The target is cytoplasmic polyadenylation element-binding protein 1 from Strongyloidea, possibly a single domain of it.

Target sequence: MRDKPVQVRPWRLADMDFISNPRTLMDPRRTVFIGGVPRPTRASELAECLQRLYGPVCYVGIDIDPELKYPKGAARVSFVTTQAFIAAINGRFVHVHHGESQKRVEIKPYVMDEQMCDHCEGKQCSSRYAPYFCGDVDCLQYYCESCWDRIHYRPGSRRSEHRPLVRMGDQTKVLPRPPHHCSRTTRNFGGSSQTRHFSASLSI

Starting minibinder sequence: EPPEIIEKDGNIFINSPDVNIFIDIDKVDPDFSGLLSENGKPVKSLKIKYNPETNELKVTLIFEDGEKEVTAEEFVEIVLKLLQ

This is the structural model for those sequences.
Amino acid sequence: MRDKPVQVRPWRLADMDFISNPRTLMDPRRTVFIGGVPRPTRASELAECLQRLYGPVCYVGIDIDPELKYPKGAARVSFVTTQAFIAAINGRFVHVHHGESQKRVEIKPYVMDEQMCDHCEGKQCSSRYAPYFCGDVDCLQYYCESCWDRIHYRPGSRRSEHRPLVRMGDQTKVLPRPPHHCSRTTRNFGGSSQTRHFSASLSI
Amino acid sequence: EPPEIIEKDGNIFINSPDVNIFIDIDKVDPDFSGLLSENGKPVKSLKIKYNPETNELKVTLIFEDGEKEVTAEEFVEIVLKLLQ
Repeated sequence: MRDKPVQVRPWRLADMDFISNPRTLMDPRRTVFIGGVPRPTRASELAECLQRLYGPVCYVGIDIDPELKYPKGAARVSFVTTQAFIAAINGRFVHVHHGESQKRVEIKPYVMDEQMCDHCEGKQCSSRYAPYFCGDVDCLQYYCESCWDRIHYRPGSRRSEHRPLVRMGDQTKVLPRPPHHCSRTTRNFGGSSQTRHFSASLSI
Repeated sequence: EPPEIIEKDGNIFINSPDVNIFIDIDKVDPDFSGLLSENGKPVKSLKIKYNPETNELKVTLIFEDGEKEVTAEEFVEIVLKLLQ
């Protein structure tokens, strides 16, 4: 019988971030979340893998557990181009090294807080932040509730199959589709974006 | 300054200004070879003694031909040499 080694897994602060060009602004519409990332994975290693597979990356951040001061198994990645972001979302996975083997990890859209609606720019929502992101390649935009309905609940539109993504704490959740109807006042979404969100998962 | 030691679920985290270390312990069958050396000797495995009342950590390096107990500070230095 062979002894298994105790694995020693060092982590440096320089391993936490990859920034390709500090003058490049990150676009909230081009950011993904990656869970199940091996502890540790260096941000530069993850950036290299993603750039090779999907296209230019401007930022990778490895999420740190604040009590343990060590990676918690999640990362955020921003792409330089919309094309690279679409390729990553459509590809859904990346393989990262874990010891002598590889681990397949899933790539999901990451919904940023405090984004204005891309359609109305605040005009339809009293300048409140947009709660919904549409991760479908035909949209890739943030919507307030009114603009979501206007864009997505049109007769004969394939966009009616799109599901809104929302930020819930530090996670992105897929909401079920609200029932289609003529009046939003009959729904329990009135007045507060915090009171009712359906939970769903984006998974294979 | 001595490193910070955190124990969670049987695992040890050693935090210092230059490196943070996760010791992933398999209590039944640890697999540790060729990743660390001390004075040219490969380390075959580790034994960990953690005292939660004093928060003291002792690391025993196990070689093919013997053992050496080191402090957490000494262990951080060994790991830093590997990373160079």

All structures and changes in binding described here come from computation, and none has been measured.

The first mutant carries G34->L, at a binder loop position that has no steady contact with the target. The replacement is predicted to stabilize the complex. L34 lies against target V8 and P10, probably covering a nonpolar surface that glycine cannot reach. This mutant becomes the template, the best design so far, on which new mutants are built and against which they are compared.

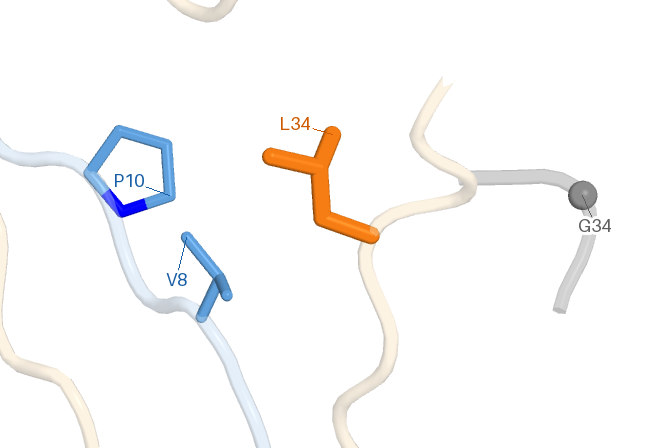
G34->L near target V8 and P10, with the old binder laid onto the new pose, the old residue gray, the new side chain orange and target residues blue. These views use one predicted model apiece and draw its polar contacts as dashes; the text follows the consensus of the predictions, so the two can differ.

D26->E lengthens an acidic loop residue that makes no lasting target contact. The change is computed to be about neutral. E26 finds no steady partner either, and the template keeps D26.

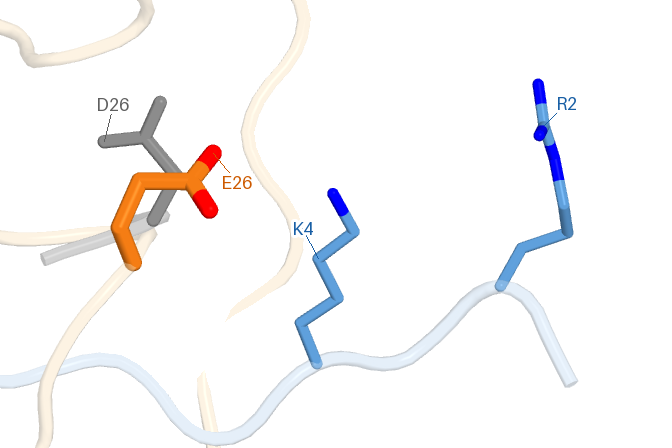
D26->E, with target R2 and K4.

P30->H alters a loop residue that only grazes target Q7. Affinity is expected to stay much the same. H30 has no persistent contact, suggesting that this position contributes little, and P30 stays.

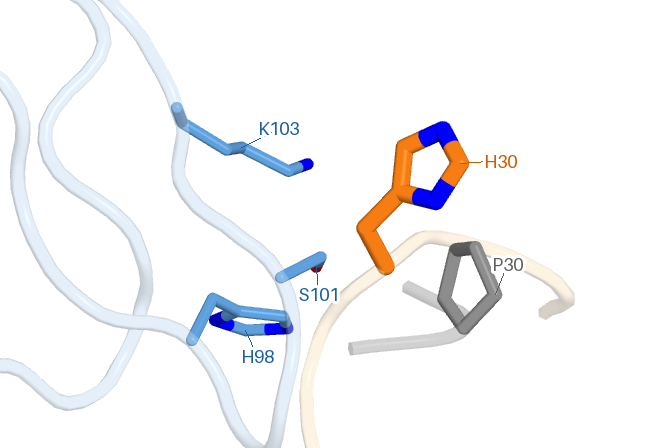
P30->H near target H98, S101 and K103, with the old binder laid onto the new pose.

In the binder's first strand, E4->Q removes the charge from a residue that forms a salt bridge with target K69. Little change in stability is predicted. Q4 merely brushes K69, while binder D26 gains a salt bridge with target R2. Either the original pair matters little or the new one compensates. The template retains E4.

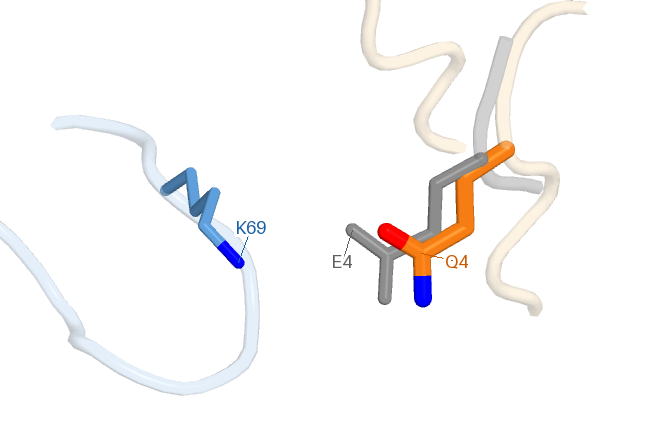
E4->Q beside target K69.

F22->M falls in the third strand, where F22 hydrogen-bonds backbone to backbone with target R9 and rests against R9 and Y70. The computed effect is negligible. M22 preserves these contacts, and binder I21 now touches target P10. A long, flexible, nonpolar side chain can apparently stand in for the ring, but the template is unchanged.

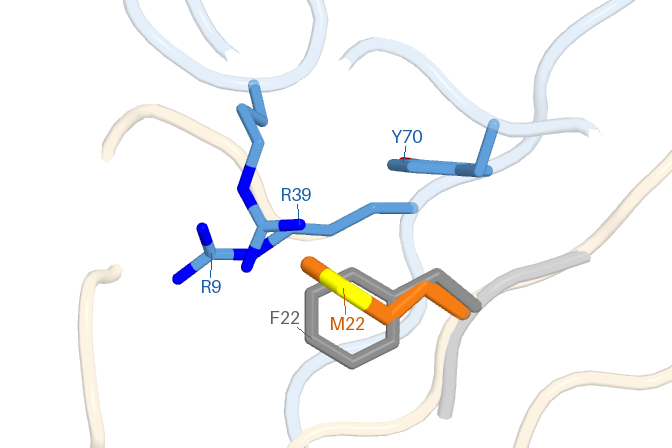
F22->M among target R9, R39 and Y70.

L46->V shortens a fourth-strand residue that is only in marginal contact with target V8. This is expected to enhance affinity. V46 forms a backbone hydrogen bond with target V6 and nestles against V6 and V8. Binder I21, F32 and I48 also gain contacts with target P10, Q7 and V6, respectively. Valine favors extended backbones, and its smaller size may let the two chains approach closely enough to pair. V46 enters the template.

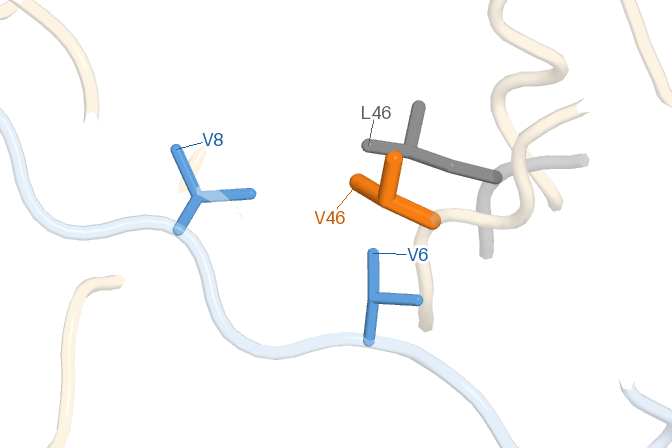
L46->V, with target V6 and V8.

The next mutant combines F13->P and P17->L. F13, in the second strand, leans on target L68 and Y70, whereas P17, in a loop, hardly reaches target L13. The pair is predicted to destabilize the complex severely and is discarded. No reliable binding pose emerges. Proline would remove the aromatic contact and could disrupt the strand, although the two replacements cannot be judged separately.

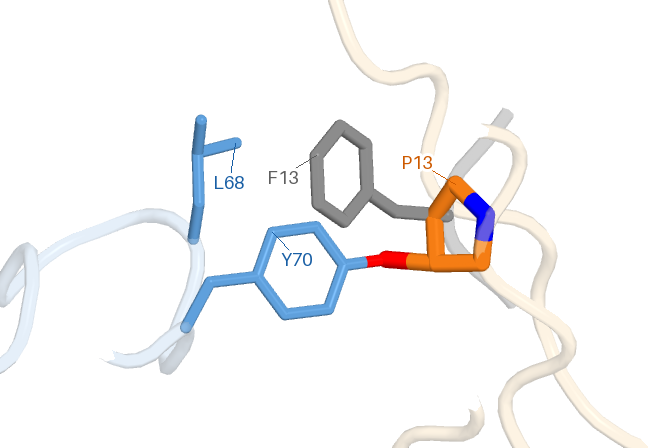
F13->P, with target L68 and Y70.

V28->S and K58->I are introduced together. Loop residue V28 lightly touches target Q7, and K58, in the fifth strand, has no steady target contact. The combination is computed to be favorable. S28 hydrogen-bonds to target R9, binder K27 settles against target V6, and I58 remains off the interface. The serine hydroxyl may help anchor the loop, and isoleucine may support the binder's own sheet, but neither effect is isolated. Both replacements join the template.

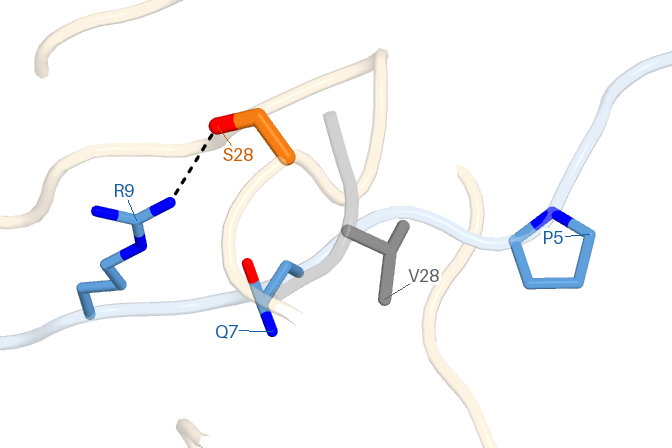
V28->S near target P5, Q7 and R9.

K8->W and F13->D change two strand residues that contact target L68, with F13 also touching Y70. Together they are expected to reduce affinity sharply, and neither is kept. The mutant cannot be placed on the target with confidence. Aspartate is a poor match for a hydrophobic patch, and tryptophan may crowd it. Loss of F13 is common to both mutants lacking a reliable pose, which suggests its importance without proving it.

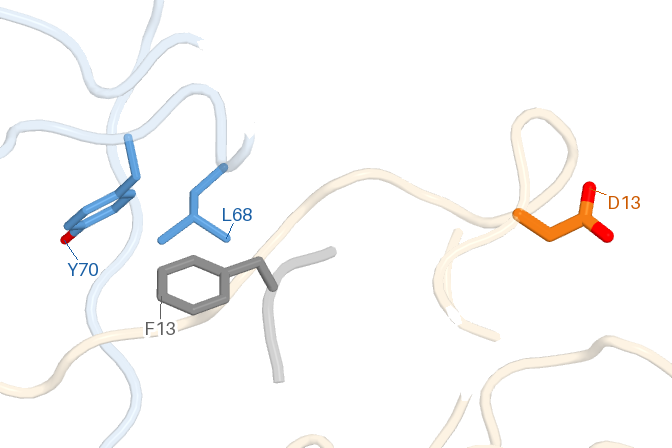
F13->D near target L68 and Y70, with the mutant laid onto the earlier design's pose.

F22->A is paired with D31->R. F22 lies against target R9 and Y70, while loop residue D31 skims target H98, G99 and S101. This mutant is computed to be unfavorable and is set aside. A22 keeps the backbone bond and the same neighbors, and R31 meets target G99. Binder V19 gains contact with target W11, and binder D26 and K47 with target K4. However, binder I25 and K27 leave target V6, and the bond from binder S28 to target R9 disappears. Alanine probably buries less surface, though the charge reversal may also contribute.

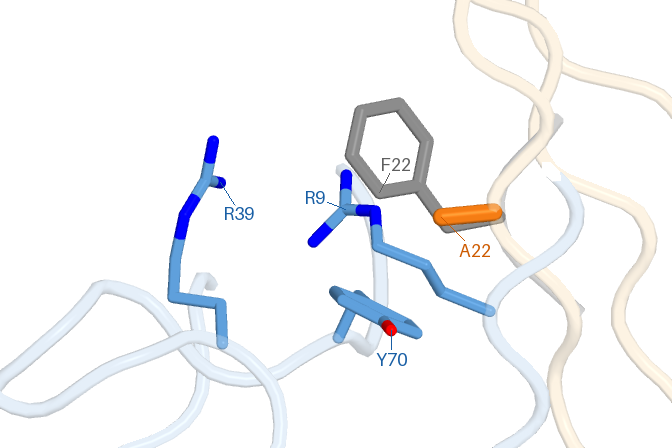
F22->A, with target R9, R39 and Y70.

D29->E extends a loop residue that hydrogen-bonds to target H98, rests against it, and reaches target Q7 through a backbone bond. Predicted stability is essentially unchanged. E29 instead contacts target R9 and forms a salt bridge with R39. Binder F32 and S33 gain contacts, while K27, S28 and S45 lose theirs. The loop appears to trade one arrangement for a comparable one, and D29 remains.

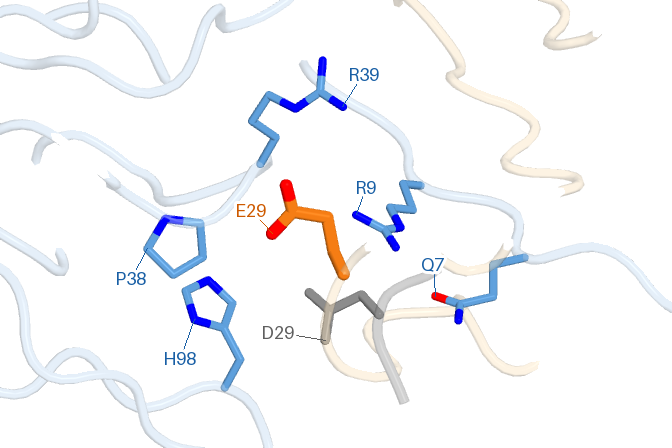
D29->E among target Q7, R9, P38, R39 and H98.

Another mutant carries N15->W and P17->E. N15, in the second strand, hydrogen-bonds to the backbone of target L68, and P17 has only glancing contact with target L13. No appreciable change in affinity is expected. W15 retains a bond to that backbone and lies across target L68 and K69, while E17 stays peripheral. Binder V19 gains contact with target W11, but binder E4 and I6 lose target K69 and L68. The indole may simply displace existing contacts, and the template stands.

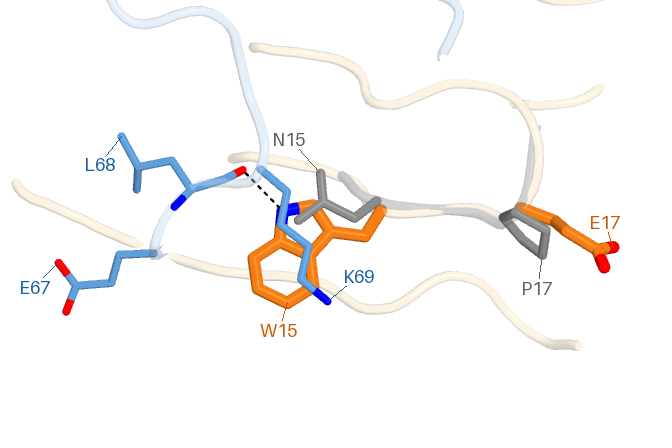
N15->W and P17->E, with target E67, L68 and K69.

F22->I places a beta-branched side chain where the ring meets target R9 and Y70. The replacement is predicted to destabilize the complex strongly and is dropped. I22 keeps the local contacts, so these do not explain the result. Elsewhere, binder S33 and L34 gain backbone bonds involving target V8, while binder V46 loses its bond to target V6, and binder K27 and S28 also lose contacts. Because methionine is tolerated, shape may matter as well as hydrophobicity.

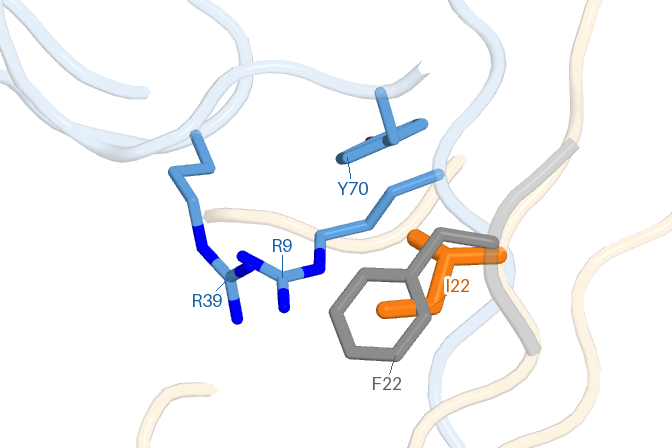
F22->I, with target R9, R39 and Y70.

F22->D puts a short acidic side chain at the same site against target R9 and Y70. Affinity is expected to be reduced, so F22 stays. D22 preserves the contacts and adds a salt bridge with target R9, and binder V19 touches target W11. The ion pair presumably fails to repay the lost nonpolar surface and the cost of drawing a carboxylate out of water.

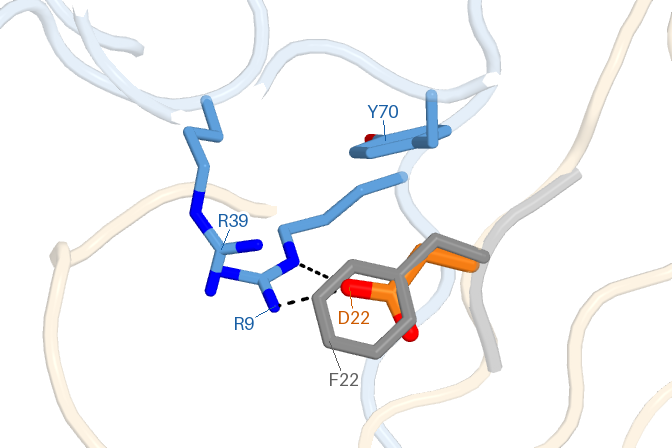
F22->D beside target R9, R39 and Y70.

D24->N accompanies V79->G. In the third strand, D24 pairs with the backbone of target Q7 and lies against target R9 in a salt bridge. Helix residue V79 covers target P10. The combination is computed to be highly unfavorable and is not adopted. N24 retains only the backbone bond, and G79 scarcely touches P10. Binder L82 and L83 gain contacts with target P10 and W11, but binder K27, S28 and D29 lose interactions. Lost charge pairing, lost hydrophobic cover and a helix weakened by glycine could each contribute.

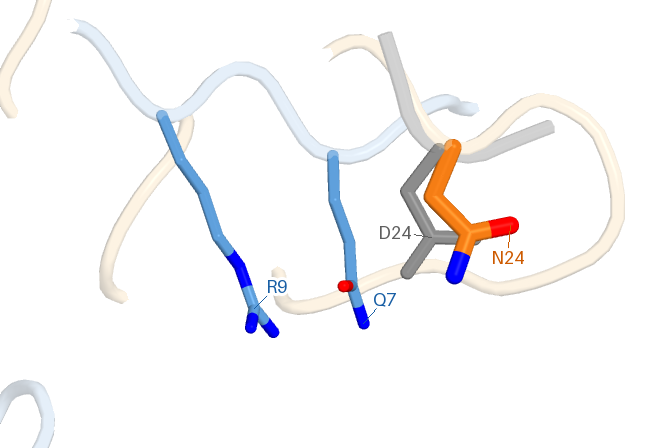
D24->N, with target Q7 and R9.

I23->V trims a third-strand residue that sits against target V6. The effect is computed to be roughly neutral. V23 maintains the contact, so the extra carbon seems dispensable, and the template keeps I23.

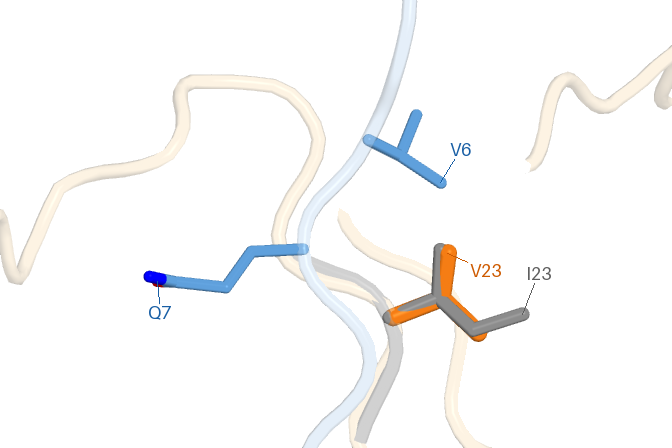
I23->V near target V6 and Q7.

The best design overall carries V28->S, G34->L, L46->V and K58->I. It has a confidently modelled interface and is expected to enhance affinity greatly relative to the starting binder.

Final sequence: EPPEIIEKDGNIFINSPDVNIFIDIDKSDPDFSLLLSENGKPVKSVKIKYNPETNELIVTLIFEDGEKEVTAEEFVEIVLKLLQ

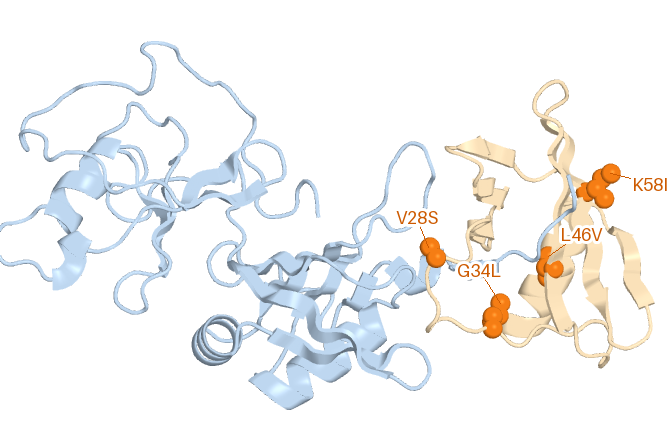
The final complex, with the target pale blue, the binder pale orange and side chains that differ from the start as orange spheres.

The predictions favor a binder that grips the target's extended V6 to W11 segment through backbone hydrogen bonds, supplied here by binder N20, F22, D24 and V46. Target V6, V8 and P10 call for nonpolar cover, including leucine at binder position 34 and compact valine at 46, supported by I23, F75, V79 and L83. Position 22 suits phenylalanine or methionine against target R9 and Y70. Acidic D24 and polar S28 beside target R9, and aromatic F13 against target L68 and Y70, appear worth keeping, although each is tested only alongside another replacement.

The predictions argue against isoleucine or aspartate at binder position 22 and, less directly, against alanine there, proline or aspartate at 13, and glycine at 79. The replacements tried at 4, 23, 26, 29 and 30 make little computed difference, and a new salt bridge does not by itself ensure higher predicted affinity.